# Side-chain replacements in a minibinder against histidinol-phosphatase

The target, a bacterial histidinol-phosphatase: MDLSSPREFIPELARASADFIAPFFGNPGTAVEFKSDDSPVTAADRGAEAVMRKMIAHRFPAHGIIGEEHGNDRPDAEWVWVLDPIDGTKSFITGVPLWTTLIGLLHHGEPVLGAIHQPTLGQLVIGDNETTTLNGRPVHTRATTALADATLVTSDHRNLARYQNGTAADQLIDACRLYRTWADGYGYLLLATGFVDICLDPIMNPWDIAALVPVVRGAGGTITDWSGQSPYPAESIAAAATPDLHRQTLAQLNR

The starting binder, 63 residues long: SDDDDDDEIELELFPQVLAALAKLFRDGKATSKEVERYLDEGEAYADNGDFDEAREFIAKLRQ

Modelled complex:
Amino acid sequence: MDLSSPREFIPELARASADFIAPFFGNPGTAVEFKSDDSPVTAADRGAEAVMRKMIAHRFPAHGIIGEEHGNDRPDAEWVWVLDPIDGTKSFITGVPLWTTLIGLLHHGEPVLGAIHQPTLGQLVIGDNETTTLNGRPVHTRATTALADATLVTSDHRNLARYQNGTAADQLIDACRLYRTWADGYGYLLLATGFVDICLDPIMNPWDIAALVPVVRGAGGTITDWSGQSPYPAESIAAAATPDLHRQTLAQLNR
Amino acid sequence: SDDDDDDEIELELFPQVLAALAKLFRDGKATSKEVERYLDEGEAYADNGDFDEAREFIAKLRQ
């Protein structure tokens, strides 16, 4: 399977998305407008998705496209791009540069290429299930194998109890060395680059996941749903730096 | 051909629409709601291959 052409295209997509989004982030007026169809985050997301869709349709006219704002185009095609220009909208509207652009590529419904881009920080990771790079340089998960040494991140702490077994999740967190929030897709960038060890998301959509799978796997991490099954398509994600840590994570989550 | 004209609008003119909209928002000259409306309008020109209308629209956005 030759991924060279779509892999070379990802930085072009990421830059076009970032160029449109940039003035909408860090604007105090954005922080006052709550999410609605006419919010600044919605405008930024729609425009970024629109330009990426036009670029894909030109470069790969046979490829399908899945995106939240402009619907699906040939979602059953052999190759399908999955776009989420602003993952982590709460970080975006509060001015925290932990939101990311997610770009995934499916082959026969399986994630084969993924990118996580934080343009404010100048960080682009690209993974293909075998290798992951940060700005073109190889990166790996770190070698943490025990919960007591692990840093765990999630997006919204309250969602752990809302959508999953919150008591088990709290006990897992208590067993870890460090716990932090706000790490939607950015948490998986941190995992892939060796800064954190466990990422949990108790509820997710397919466009939140597609890009994450090849990135985490390419960096040597383990990613599944909370039951230890296929991460895509799934409704939850548990990812860890090592297989041993992942096994311990799932054992705690499923007590 | 008509395919080449569609590429010009989508690859050359539509990014100019986006750049103009981003600047209007940055400068406080458009609300997010107005940006979305202008985006819908610019996308319609791109979808219809309306070159003269797209260029005119870009000029208005830059004023």
């Amino acid at each position: 399977m030759d991924l060279s052409s779509p892999r070379e295209f990802i930085p072009e997509l990421a830059r076009a998305s970032a160029d449109f989004i940039a003035p909408f982030f860090g604007n105090p007026g954005t922080a006052v407008e709550f999410k609605s169809d006419d919010s600044p985050v919605t405008a930024a997301d729609r425009g970024a998705e629109a330009v990426m869709r036009k670029m894909i349709a030109h470069r790969f006219p046979a490829h399908g496209i899945i995106g939240e704002e402009h619907g699906n185009d040939r979602p059953d095609a052999e190759w399908v791009w999955v776009l989420d220009p602003i993952d982590g909208t709460k970080s975006f509207i509060t001015g925290v540069p932990l939101w990311t652009t997610l770009i995934g590529l499916l082959h026969h419904g399986e994630p084969v290429l993924g990118a996580i881009h934080q343009p404010t920080l100048g960080q682009l990771v690209i993974g293909d299930n075998e290798t992951t790079t940060l700005n073109g340089r190889p990166v790996h998960t770190r070698a943490t194998t025990a919960l007591a040494d692990a840093t765990l991140v999630t997006s919204d702490h309250r969602n752990l109890a809302r959508y999953q077994n919150g008591t088990a999740a709290d006990q897992l967190i208590d067993a870890c060395r460090l716990y932090r929030t706000w790490a939607d897709g950015y948490g998986y960038l941190l995992l892939a680059t060796g800064f954190v060890d466990i990422c949990l998301d108790p509820i997710m959509n397919p466009w939140d996941i597609a890009a994450l799978v090849p990135v985490v796997r390419g960096a040597g991490g383990t990613i599944t749903d909370w039951s230890g099954q296929s991460p895509y398509p799934a409704e939850s994600i548990a990812a860890a730096a090592t297989p041993d840590l992942h096994r311990q994570t799932l054992a705690q989550l499923n007590r | 051909s008509d395919d080449d004209d569609d590429d010009e609008i989508e690859l050359e003119l539509f990014p100019q629409v986006l750049a103009a909209l981003a600047k209007l928002f940055r400068d406080g000259k458009a609300t997010s709601k107005e940006v979305e409306r202008y985006l819908d309008e610019g996308e319609a020109y791109a979808d219809n291959g309306d070159f003269d209308e797209a260029r005119e629209f870009i000029a208005k956005l830059r004023q």

The site was a mostly helical surface of the target. F20, P23, F24, P40, A43, G47, A50 and V51 formed a nonpolar patch, bordered by D38, R46, K54 and H58, and the binder lay against it with its first two helices. All structures and outcomes here were computed, and no binding was measured. Each mutant was built on the best design so far, called the baseline, and compared with it.

1. The first replacement was L39→I, in binder helix 2, where the leucine rested against target R46 and G47. With this replacement, the binder's predicted hold on the target loosened. The mutant could not be placed reliably, so its contacts were unknown. Isoleucine is as large as leucine but branches closer to the backbone, which suggested that shape mattered here.

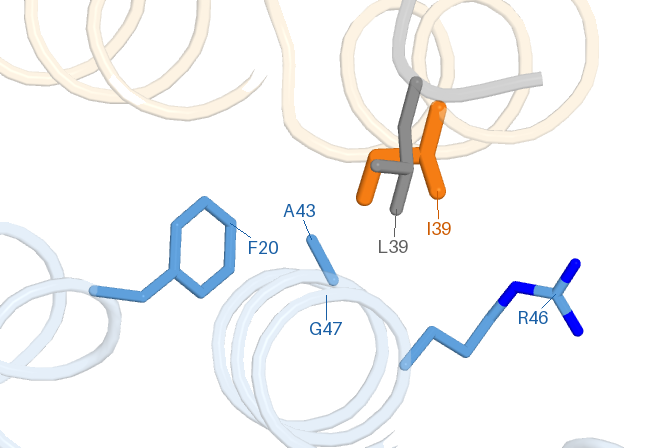
Binder L39→I, with the old side chain in gray, the new one in orange, and target F20, A43, R46 and G47 in blue. Each close-up shows one of several predicted models, with close polar atoms joined by dashes; a bond that most other predictions lack is treated as absent in the text.

2. L39→V put a shorter side chain in place of the same leucine, opposite target R46 and G47. Under this replacement, predicted affinity went down, again without a dependable model of the complex. Valine shares isoleucine's early branch, and both may have lacked leucine's reach or sat less comfortably in the helix.

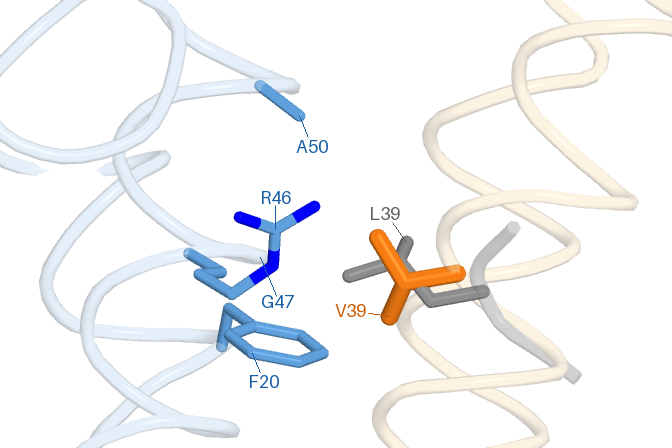
Binder L39→V beside target F20, R46, G47 and A50.

3. F25→L changed a phenylalanine in binder helix 1 that lay against target F24 and P40. Put simply, the mutant was predicted to stick far less tightly. No clear binding arrangement emerged. Aromatic rings pack well against proline and against one another, and leucine probably could not supply that broad, flat surface.

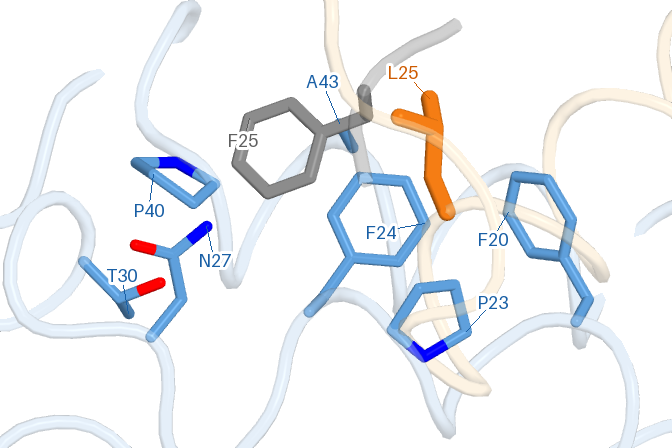
Binder F25→L, laid onto the baseline's pose, near target F20, P23, F24 and P40.

4. A22→L enlarged a helix 1 alanine that touched target F20 and P23. The predicted effect on affinity was strongly detrimental, and the binder's position became uncertain. The alanine's methyl group may already have filled the available space, so that a leucine would have pushed the two surfaces apart.

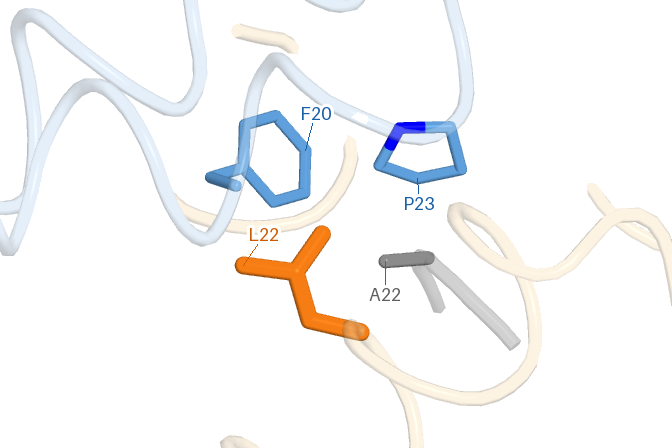
Binder A22→L, overlaid on the baseline's pose, with target F20 and P23.

5. E43→D shortened a helix 2 glutamate that formed a salt bridge with target K54. Judging by the prediction, this probably impaired binding. There was no trustworthy complex to inspect. Aspartate keeps the charge, so its shorter reach or weaker preference for helices was a plausible cause.

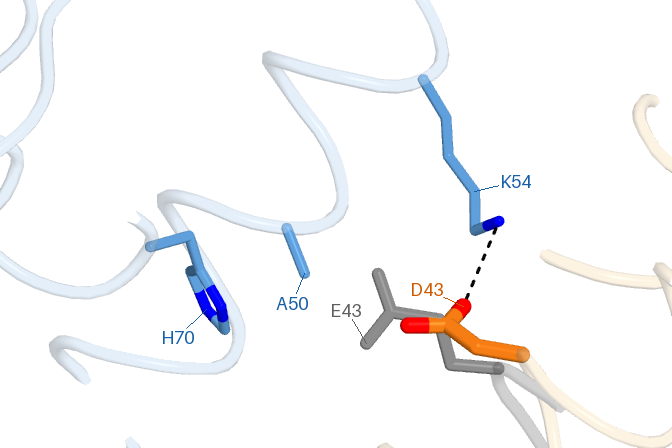
Binder E43→D near target A50, K54 and H70.

6. This mutant combined E36→Y and E43→M. Binder E36 had touched target A43, hydrogen-bonded to the backbone of target D38 and formed a salt bridge with target R46, while binder E43 had paired with target K54. The computed change in binding was a decrease, and the new contacts could not be assigned. Two charge pairs were removed as two new shapes came in, so neither replacement could be blamed alone.

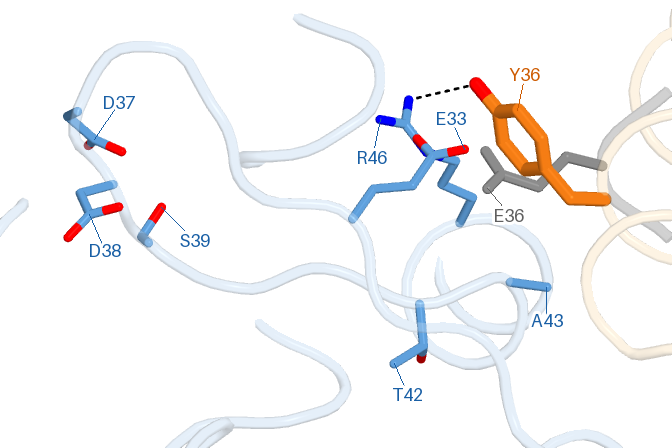
Binder E36→Y among target D37, D38, T42, A43 and R46.

7. E36→Q put a neutral amide in place of the binder carboxylate that lay by target D38, A43 and R46. With glutamine there, the modelled grip on the target weakened, and no reliable placement was found. Glutamine has nearly the shape of glutamate, so it likely gave up the salt bridge without offering anything in return.

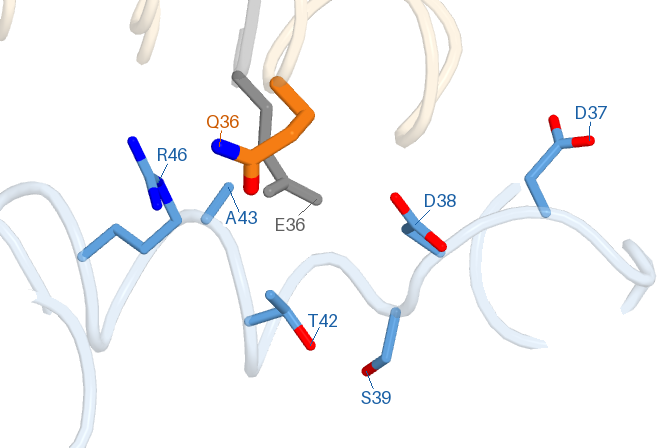
Binder E36→Q facing target D38, S39, A43 and R46.

8. E36→I and E43→V put branched, nonpolar side chains at the two binder positions that had paired with target R46 and K54, respectively. Under the two replacements, computed affinity fell. The complex was too uncertain to interpret, and the loss could have come from either replacement or from both.

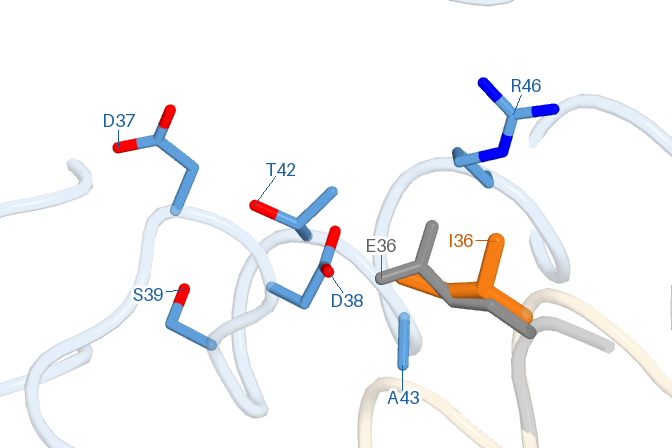
Binder E36→I beside target D38, T42, A43 and R46.

9. R26→T altered a helix 1 arginine that leaned on target P23. In short, the binder was expected to stick much less tightly, and it had no well-defined position on the target. Arginine's long stem can serve as a packing surface. Threonine may have been too short to reach the proline, and it is also less suited to a helix. The starting design remained the baseline.

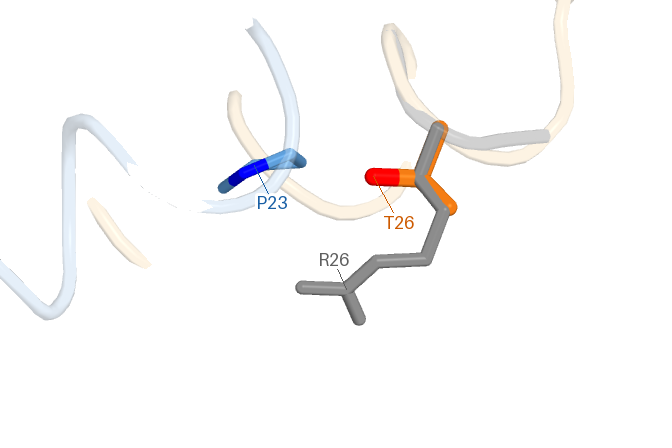
Binder R26→T, superimposed on the baseline's pose, with target P23.

10. L18→A trimmed a helix 1 leucine that packed against target F20 and V51. The effect on predicted affinity was beneficial, and this mutant became the baseline. Binder A18 still touched target F20 but no longer reached V51. Elsewhere, binder A19, A22 and V35 gained contacts with target D19, F24 and F20, respectively. Binder F14 lost target A50, while target D38 lost its backbone hydrogen bond with binder S32 and its packing with binder K33. The smaller side chain may have let the helices settle more closely around the target's phenylalanines.

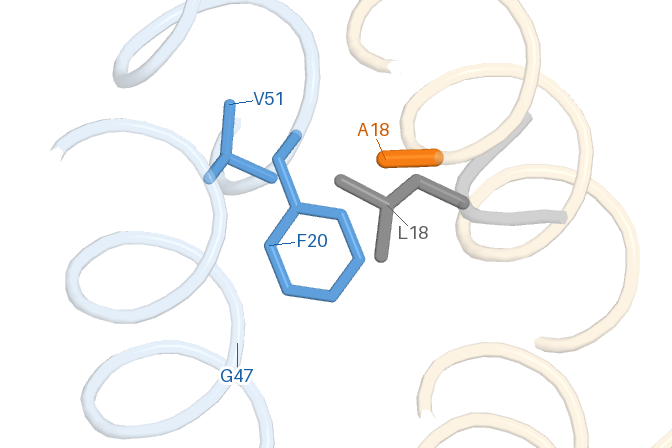
Binder L18→A near target F20, G47 and V51.

11. D7→S changed an aspartate early in binder helix 1. It had hydrogen-bonded to target H58 in the starting design but had no consistent partner in the new baseline. The replacement probably impaired binding, according to the prediction, which left the binder's placement unresolved. The baseline's contacts did not explain the loss.

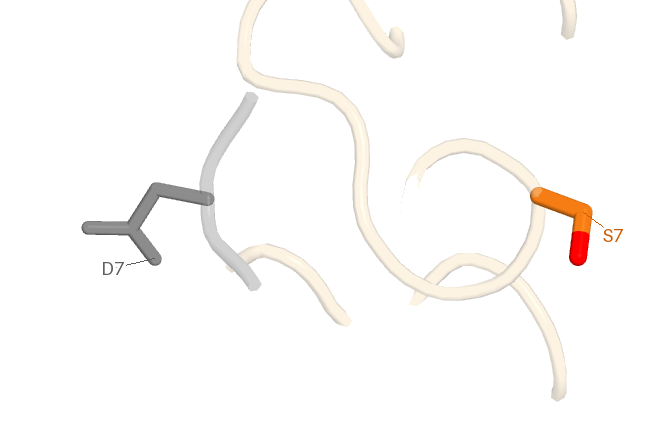
Binder D7→S, laid onto the baseline's pose, with no target residue close enough to draw.

12. K33→M and E36→G were made together in helix 2. In the baseline, binder K33 formed a salt bridge with target D38, and binder E36 paired with target R46 and touched A43. The predicted change in binding was a large decrease, with no credible complex. Both salt bridges were removed, and glycine offers no side chain for packing and tends to destabilize helices. Any of these could have contributed.

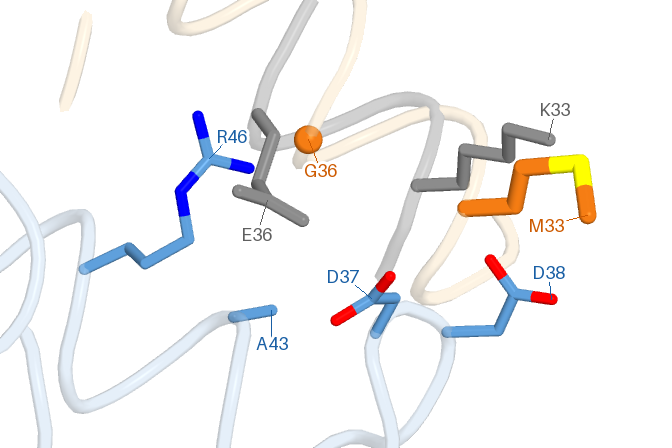
Binder K33→M and E36→G with target D37, D38, A43 and R46.

13. F25→Y added a hydroxyl to the binder ring that now lay against target F24, N27 and P40. With tyrosine there, the predicted hold on the target loosened. Binder Y25 packed against target P23 and F24 and hydrogen-bonded to both the backbone and side chain of target T30. Binder F14 regained target A50, but the contacts that binder A19, A22 and V35 had acquired with L18→A disappeared. Accommodating the hydroxyl may have shifted the binder, and in this sequence the new hydrogen bonds brought no net benefit.

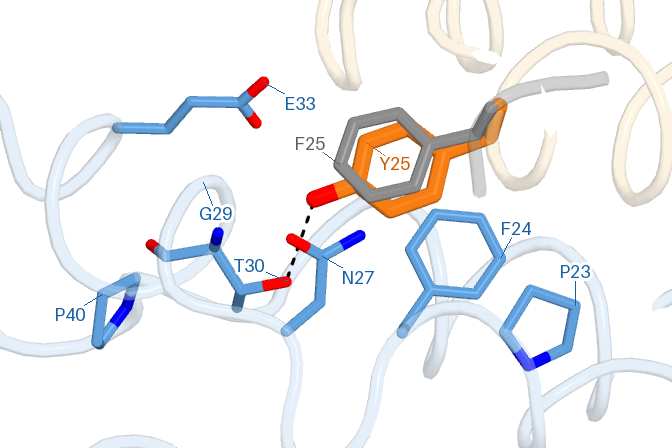
Binder F25→Y among target P23, F24, N27, T30 and P40.

14. G49→K replaced a glycine in a binder loop that made no lasting contact with the target. Under this replacement, predicted affinity dropped. The lysine found no regular partner either, and binder F25 lost its contact with target N27. Glycine allows backbone angles that other residues resist, so the cost may have arisen indirectly, through the shape of the loop.

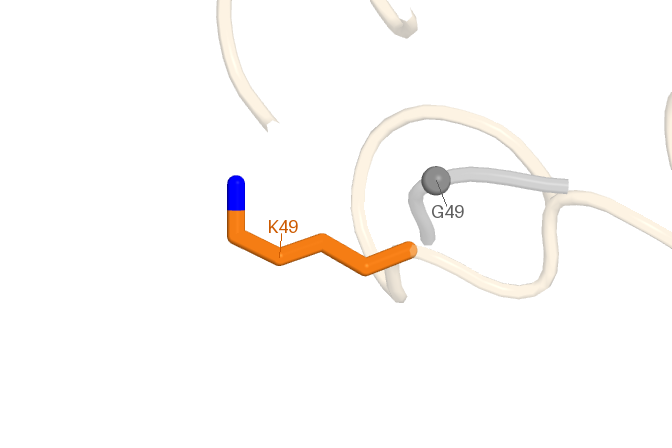
Binder G49→K, with no target residue near enough to be shown.

15. L39→V was tried again, now on the baseline carrying A18, where binder L39 rested on target F20 and G47. Put simply, valine made the modelled binder stick far less tightly, and its contacts could not be determined. This agreed with the earlier replacements at this position: leucine's reach and branching appeared to suit the surface over target G47, which has no side chain to meet a partner halfway.

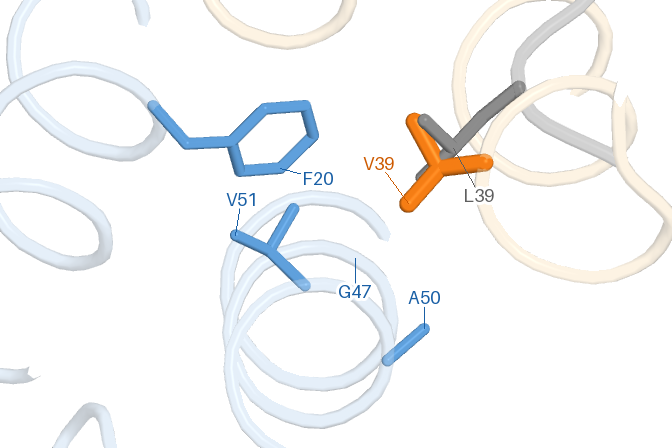
Binder L39→V opposite target F20, G47, A50 and V51.

16. F25→Y was paired with F57→L. Binder F25 touched target F24, N27 and P40, whereas F57, in binder helix 3, had no persistent target contact. The computed effect on affinity was beneficial, and both replacements joined L18→A in the baseline. Binder Y25 packed against target P23 and F24, this time without hydrogen bonds to T30. Binder F14 and K33 regained packing with target A50 and D38, and binder D40 recovered a salt bridge with target R46, while the newer contacts of binder A19, A22 and V35 were again lost. Since F25→Y alone had fared worse on the same baseline, F57→L made the difference in the presence of tyrosine, perhaps by adjusting how the binder's helices packed together. It was never tried alone.

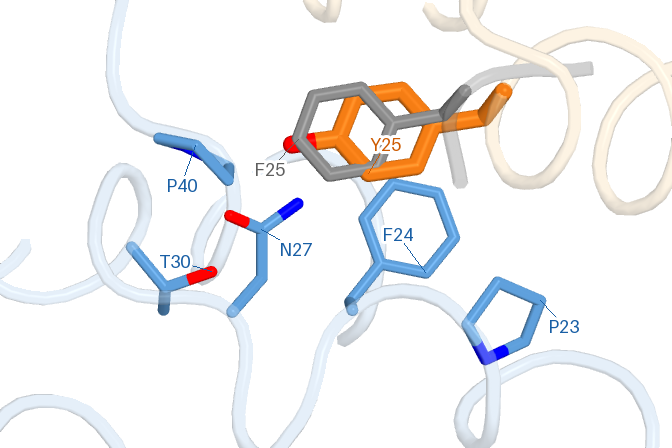
Binder F25→Y beside target P23, F24, N27, T30 and P40.

17. K33→H and A46→R both lay in helix 2. Binder K33 packed against target D38 and formed a salt bridge with it, and binder A46 only grazed target K54. The pair was predicted to impair binding severely, and no convincing arrangement of the complex remained. Histidine, shorter and mostly uncharged, may have been a poor partner for the aspartate, and arginine may have been repelled by the target's lysine. Their effects could not be separated.

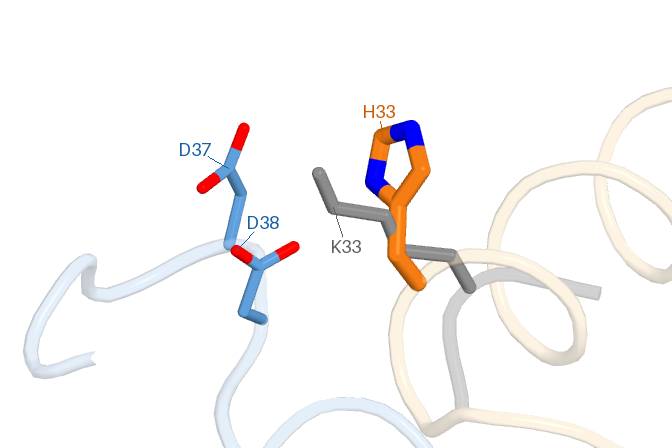
Binder K33→H near target D37 and D38.

18. E36→I was made on its own, replacing the binder glutamate that touched target A43 and paired with target R46. The predicted change in binding was an increase, and the replacement was kept. Binder I36 packed against target D38, T42 and A43. That wider packing probably repaid the lost salt bridge as glutamine had not, while binder D40 still paired with target R46. The earlier mutant with I36 had also carried E43→V and was built on a different baseline, and either difference could have accounted for its poorer result.

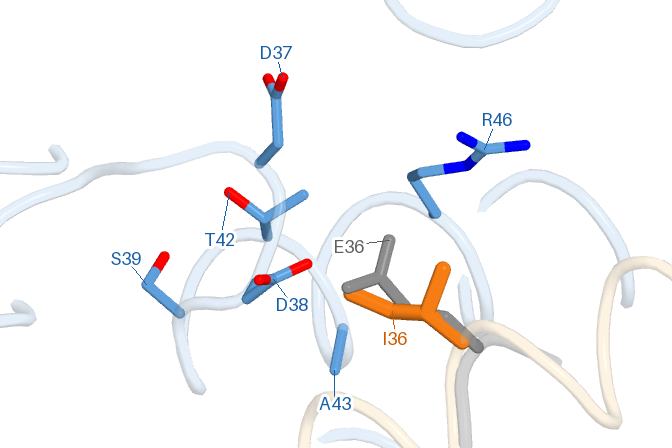
Binder E36→I among target D37, D38, S39, T42, A43 and R46.

The best design overall carried L18→A, F25→Y, E36→I and F57→L: SDDDDDDEIELELFPQVAAALAKLYRDGKATSKEVIRYLDEGEAYADNGDFDEARELIAKLRQ

It was predicted to bind far better than the starting design, and its interface was modelled with confidence.

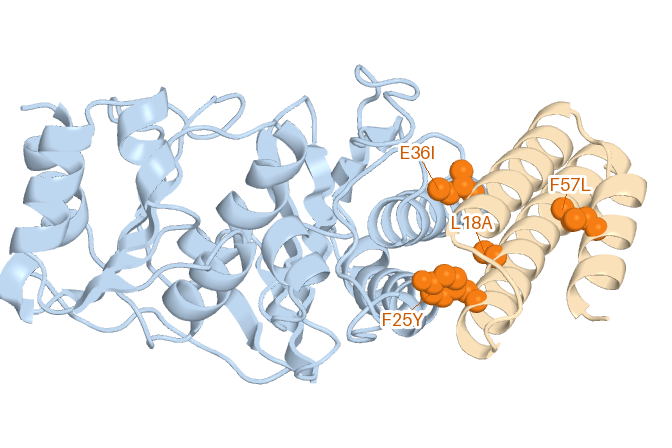
The whole final complex, with the target in pale blue, the binder in pale orange and the side chains that differ from the start as orange spheres.

Against this target, the predictions favored a closely fitted nonpolar center. On binder helix 1, that meant small side chains at 18 and 22 against target F20, an aromatic ring at 25 against target F24, and the long arginine at 26 over target P23. Tyrosine at 25 was favored only together with leucine at binder position 57. Binder F14, on target A50, V51 and K54, and binder L11, on target H58, extended this surface but were never varied.

On helix 2, the predictions favored leucine at 39 over target F20 and G47 and, in the final setting, isoleucine at 36, next to binder V35 on target F24 and A43. Polar residues lined the edge. Binder S32 and K33 met target D38, binder D40 and D47 paired with target R46 and K54, and binder E43 touched target A50 and hydrogen-bonded to target H70.

The binder changes to avoid, by these predictions, were added bulk at 22, loss of the ring at 25, early-branching side chains at 26 or 39, glutamine at 36 and a shorter acid at 43. Both double replacements that removed K33 also fared very poorly, and D7 and G49 were better retained even when they had no steady contact with the target.